A binder for this site has to cover exposed hydrophobic side chains while satisfying the basic residues beside them and an acidic stretch near the C terminus. The target is a DNA-binding helix-turn-helix protein from the Terrabacteria group, and the binder is an antibody Fv. All structures and binding effects here are computed, not measured.

Target sequence: MDVRNKIKQIRLQSLLSQQDFAKQINVSFCTVNRWENGKAIPNYKALSNIKDFCKKRGIAFDVDIIHVEESK

Starting Fv: VH: EVQLVQSGAEVKKPGSSVKVSCKASGYSFTDYDLSWVRQAPGQGLEWMGVIYPEAIKASYAQKFQGRVTITADESTSTAYMELSSLRSEDTAVYYCARGSSPDFNLLDYWGQGTLVTVSS VL: NFMLTQPHSVSESPGKTVTISCTRSSGSIELSYVQWYQQRPGSAPTTVIYEYDKRPSGVPDRFSGSIDSSSNSASLTISGLKTEDEADYYCQSDDLSLYALVFGGGTKLTVL

Numbering is sequential along each chain. Binder residues are marked heavy or light, and unmarked residues belong to the target. Each mutant is compared with the parent sequence, the best design up to that point.

Heavy A58T/D103E is predicted to make the Fv bind worse. In the parent sequence, heavy D103 forms a salt bridge with R34, hydrogen-bonds to W35 and rests against A40, while heavy A58 only grazes the target. The mutant cannot be placed reliably, and neither mutation can be blamed alone.

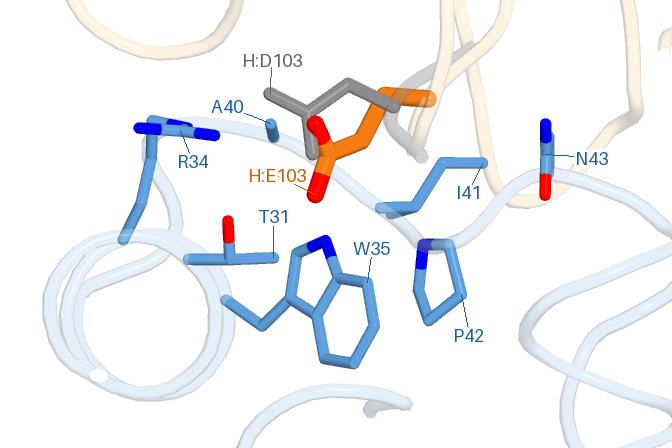
Heavy D103E is laid onto the parent pose near R34, W35 and A40, with the old side chain gray, the new one orange and target residues blue. Only one of the repeated predictions is pictured each time, with dashes for its possible hydrogen bonds; a bond that most other predictions lack is treated as absent in the text.

For heavy D31Y/P102I, the prediction is impaired binding. Heavy P102 sits against V27, T31 and W35 and pairs its backbone with that of N43, whereas heavy D31 is peripheral. Losing proline's rigidity may disturb CDR-H3, but the mutant has no dependable pose to confirm this.

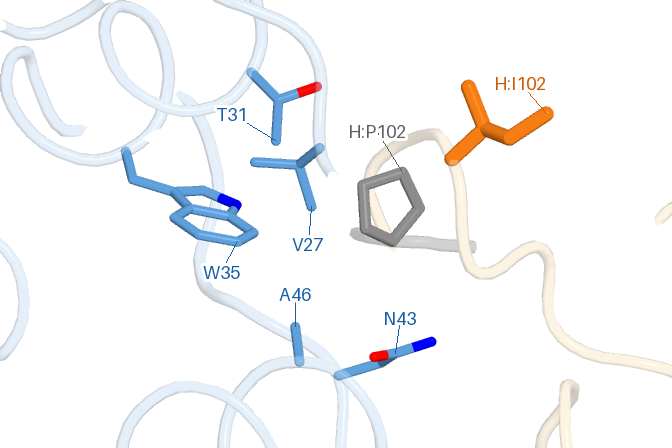
Heavy P102I is overlaid on the parent pose beside V27, T31 and W35.

Heavy D33E/F104S shifts modelled binding unfavorably. Heavy D33 lies against Y44, and heavy F104 contacts I41 and N43, with a backbone hydrogen bond to I41. Serine would offer much less nonpolar surface, though the mutant's placement is too uncertain to assign a cause.

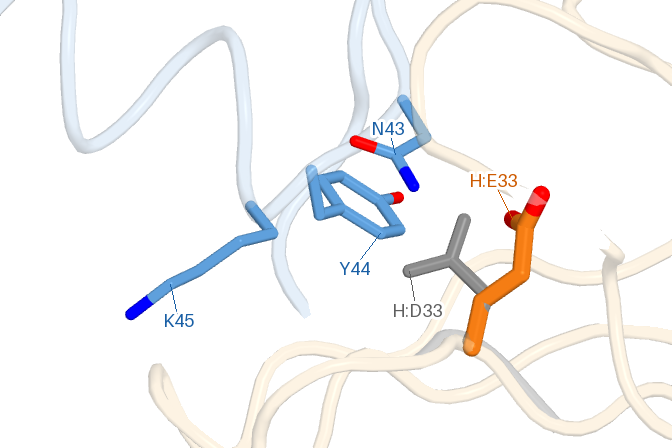
Heavy D33E is superimposed on the parent pose near N43, Y44 and K45.

With light D94I/L96V in place, predicted binding rises. Light D94 has no stable target contact, but isoleucine at this CDR-L3 position reaches I41, and light V96 keeps leucine's contact with the same residue. Light L31 also gains a backbone hydrogen bond to R4, and light Y33 meets A40. A more hydrophobic surround for I41 is a plausible reason. Both mutations enter the parent sequence.

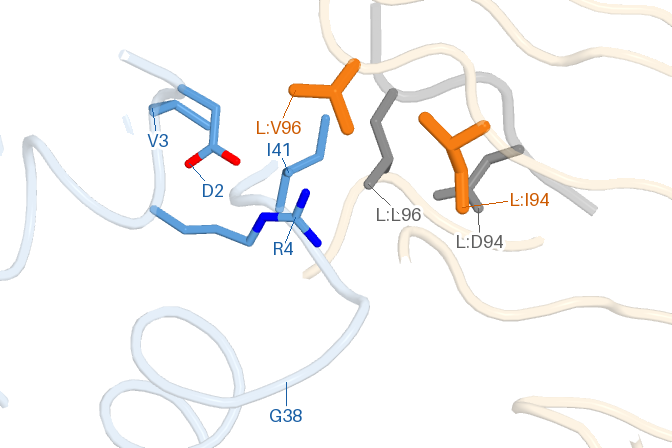
Light D94I/L96V is shown with R4, G38 and I41.

Heavy D31V with light Y52R is computed to fall below the parent sequence. Heavy D31 now forms a salt bridge with K45, which valine cannot keep. In CDR-L2, arginine replaces a tyrosine that skims K39, bringing positive charges together. Either electrostatic change could account for the loss.

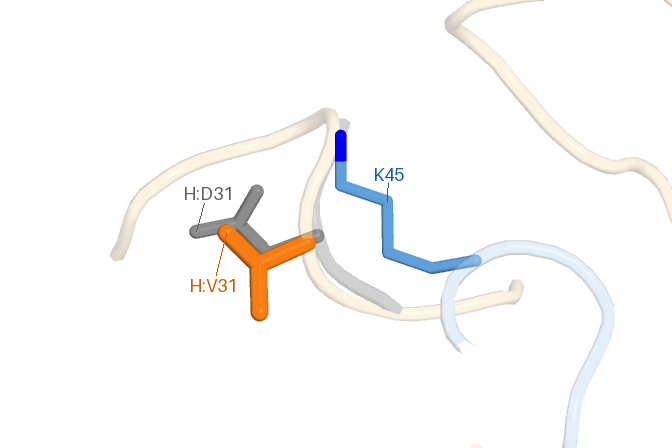
Heavy D31V is shown beside K45.

Swapped into the parent sequence, light Y52D boosts predicted binding. A glancing contact with K39 becomes a salt bridge. Together with the arginine mutant, this suggests that the position rewards a charge complementary to the lysine. The aspartate is carried forward.

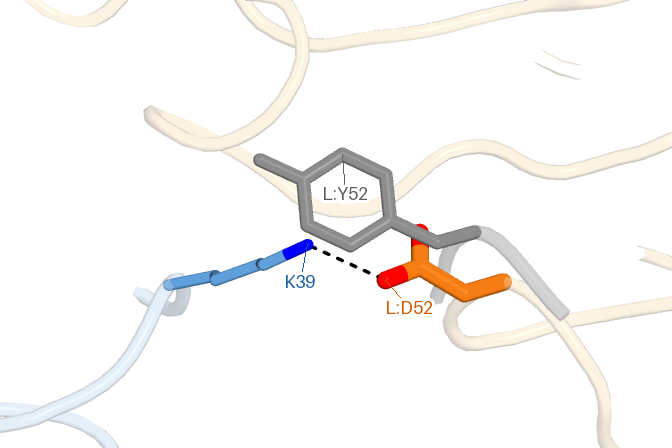
Light Y52D is shown beside K39.

Light L31D/S32W is expected to make the Fv bind better. In CDR-L1, light S32 hardly reaches K39, while tryptophan spreads across R4, K39 and I41. Light D31 gives up the backbone hydrogen bond to R4. Farther away, heavy I56 gains packing and a backbone hydrogen bond with S71, and heavy Q65 bonds to E69. The broad indole probably suits the aliphatic parts of these target side chains, but its contribution is not isolated. Both mutations are kept.

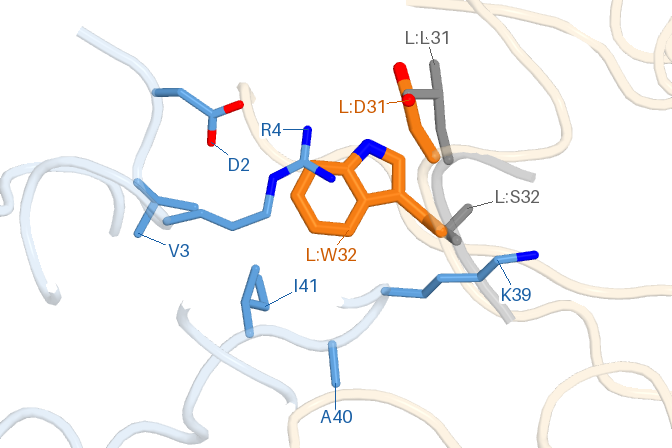
Light L31D/S32W is shown with R4, K39 and I41.

For light I94E, the prediction is severely impaired binding. Packing against I41 disappears, glutamate only brushes K39, and light E30 loses its backbone hydrogen bond to K39. Like the original aspartate, glutamate seems ill suited to this hydrophobic spot, despite the nearby lysine.

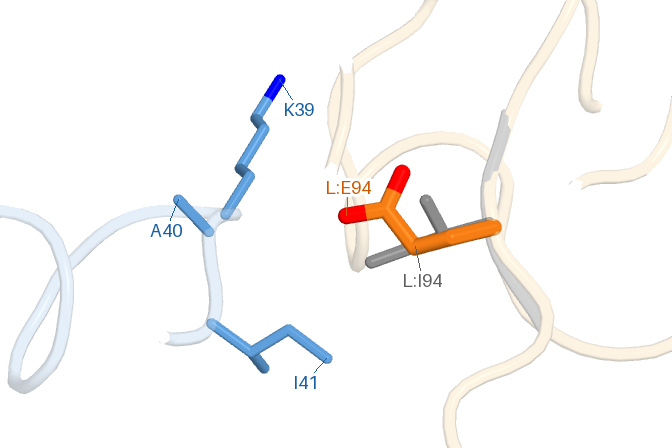
Light I94E is shown with K39, A40 and I41.

Light D31Y shifts modelled binding sharply downward. Aspartate makes only marginal contact with R4, G38 and K39, whereas tyrosine pairs its backbone with that of K39. Light W32 gains contact with A40, and light Y99 loses I65. These modest changes do not explain so large a drop.

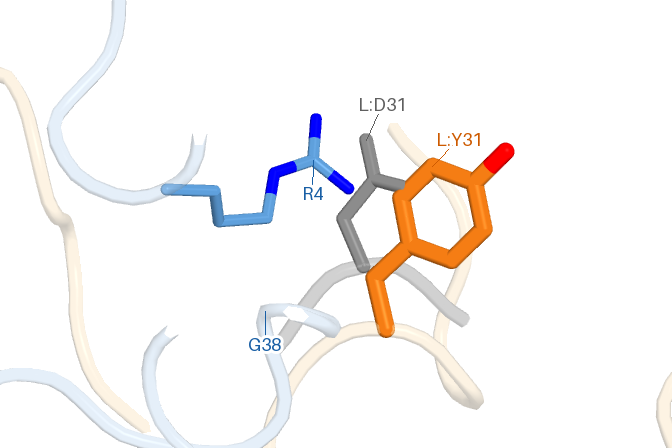
Light D31Y is shown near R4 and G38.

With light W32H/Y33D in place, predicted binding falls. Histidine gives up tryptophan's packing against R4, K39 and I41. Light D33 still touches K39 but lacks tyrosine's backbone hydrogen bond to it and the contact with A40. It forms a salt bridge with R34 as heavy D103 loses its own, so the new ion pair may merely displace the old.

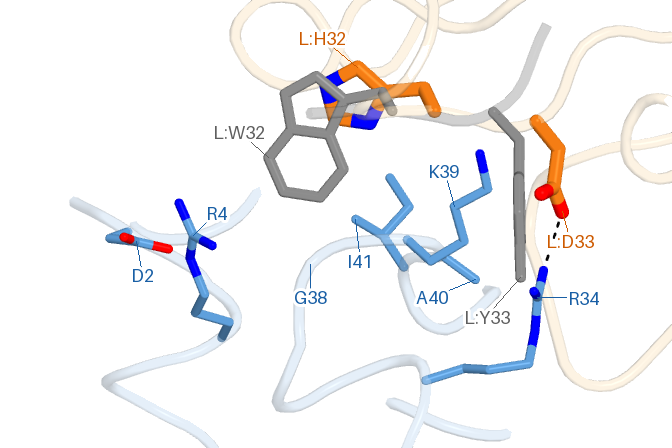
Light W32H/Y33D is shown with R4, R34, K39 and I41.

Heavy I56L/S100L is computed to land far below the parent sequence. Heavy L56 keeps the backbone hydrogen bond with S71 but loses isoleucine's packing there. Heavy S100 lies at the edge of N43, and its replacement finds no lasting contact. Light Y99 also leaves I65. The contacts leave the size of the loss unexplained.

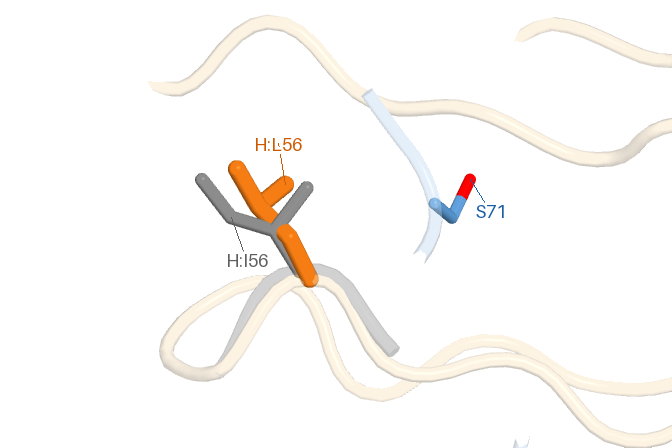
Heavy I56L is shown beside S71.

Swapped into the parent sequence, heavy D31E/A58F leaves predicted binding about the same. Glutamate preserves the K45 salt bridge and adds packing. Phenylalanine keeps the backbone hydrogen bond with E69 and lies along E69, E70 and S71. Some other packing is gained, but heavy Q65, heavy I70 and heavy T71 lose their contacts with the target's tail, so gains and losses may cancel. Neither mutation is kept.

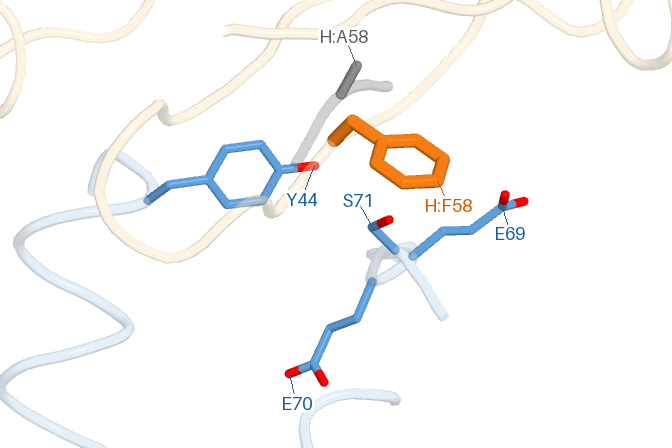
Heavy A58F is shown with Y44, E69, E70 and S71.

Light Y33K/I94F is predicted to make the Fv bind much worse. Lysine retains packing against K39 but loses the backbone hydrogen bond and the contacts with R34 and A40. Phenylalanine still meets I41, although light V96 no longer does. Light W32 leaves R4, and the salt bridge from light D52 to K39 breaks. Charge repulsion and crowding around I41 are both plausible causes.

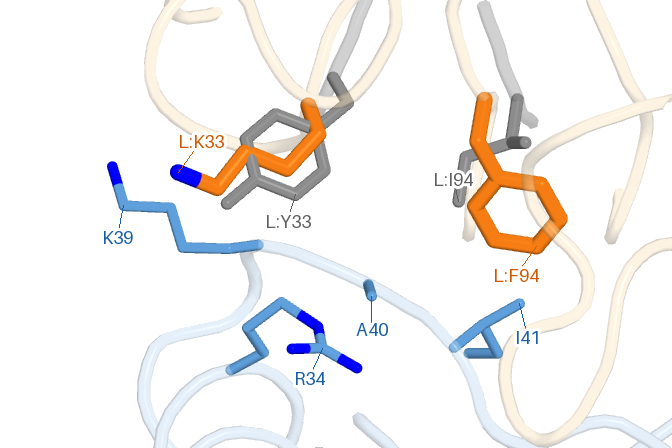
Light Y33K/I94F is shown with R34, K39, A40 and I41.

For heavy D103Q with light I94L, the prediction is greatly weakened binding. Glutamine stays against A40 but loses the R34 salt bridge and the W35 hydrogen bond. Leucine keeps contact with I41, while heavy F104 stops packing there. Gains elsewhere, including a salt bridge from heavy K57 to E70, do not compensate. The missing carboxylate is a likely cause, though leucine may contribute.

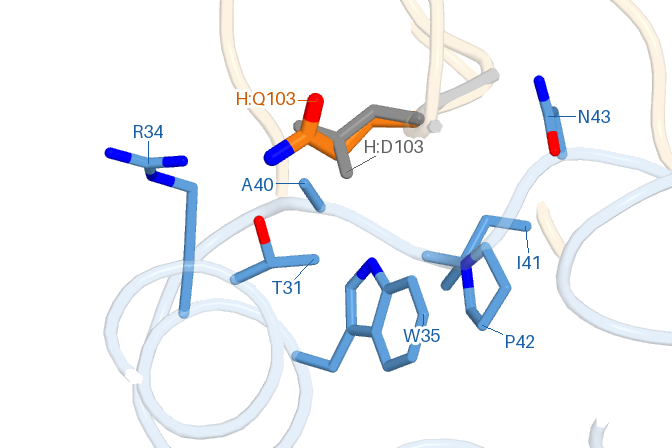
Heavy D103Q is shown with R34, W35 and A40.

Heavy D31E/D103V shifts modelled binding strongly for the worse. Glutamate again holds K45, but valine keeps only the A40 contact, and light E51 pairs with R34 instead. Light Y33 also loses contact with R34. Because heavy D31E is tolerated alongside heavy A58F, suspicion falls on removing the aspartate that links R34 and W35.

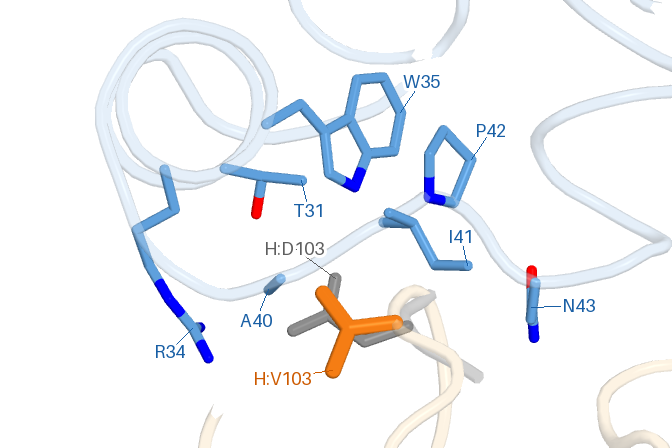
Heavy D103V is shown with R34, W35 and A40.

With heavy D31Y/D33E in place, predicted binding falls. Tyrosine lies against K45 without the salt bridge, while the longer glutamate turns a faint contact into a hydrogen bond to the Y44 backbone. New polar contacts form with K45 and R4, but light Y99 loses P42 and I65, and heavy T71 loses K72. The lost charge pair may matter, as with heavy D31V. The parent sequence stands.

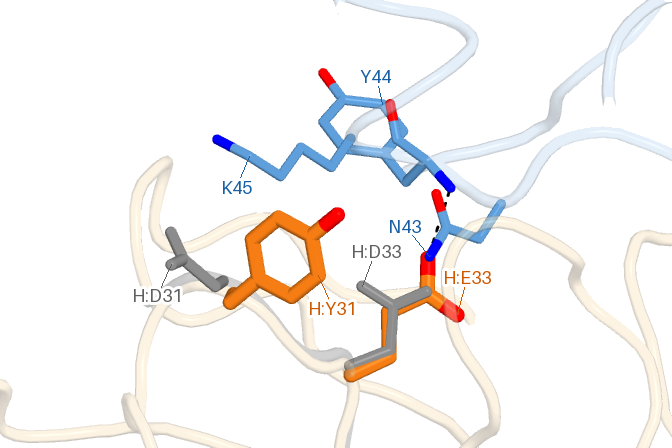
Heavy D31Y/D33E is shown with N43, Y44 and K45.

The best design combines light L31D/S32W/Y52D/D94I/L96V with the unchanged heavy chain. It is predicted to bind far better than the start, with a confidently modelled interface.

Final Fv: VH: EVQLVQSGAEVKKPGSSVKVSCKASGYSFTDYDLSWVRQAPGQGLEWMGVIYPEAIKASYAQKFQGRVTITADESTSTAYMELSSLRSEDTAVYYCARGSSPDFNLLDYWGQGTLVTVSS VL: NFMLTQPHSVSESPGKTVTISCTRSSGSIEDWYVQWYQQRPGSAPTTVIYEDDKRPSGVPDRFSGSIDSSSNSASLTISGLKTEDEADYYCQSIDVSLYALVFGGGTKLTVL

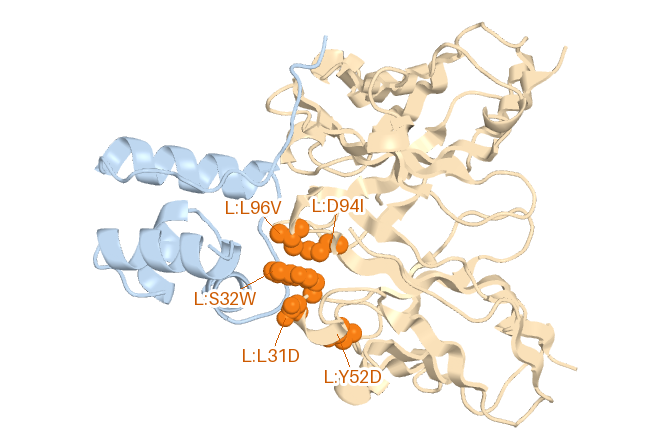
The whole final complex shows the target in pale blue, the binder in pale orange and side chains that differ from the start as orange spheres.

The predictions favor a hydrophobic surround for I41, built from light W32, light I94, light V96, light Y99 and heavy F104. Next to it, heavy P102 fits against V27, T31 and W35, and the aromatic light Y33 covers R34, K39 and A40. They also favor acids facing particular basic residues: aspartate at heavy 103 for R34 and neighboring W35, aspartate at light 52 for K39, and aspartate or possibly glutamate at heavy 31 for K45. Backbone hydrogen bonds from heavy I56 and heavy A58 hold the target's tail, where extra bulk shows no clear benefit.

The clearest things to avoid, each seen in a single mutation, are glutamate at light 94 and tyrosine at light 31. The paired mutations also argue against positive charge near K39, removal of the large CDR-L1 aromatics, and substitutions at heavy 102 through 104, even conservative ones. A new contact is not by itself a sign of better predicted binding, especially when it displaces an existing one.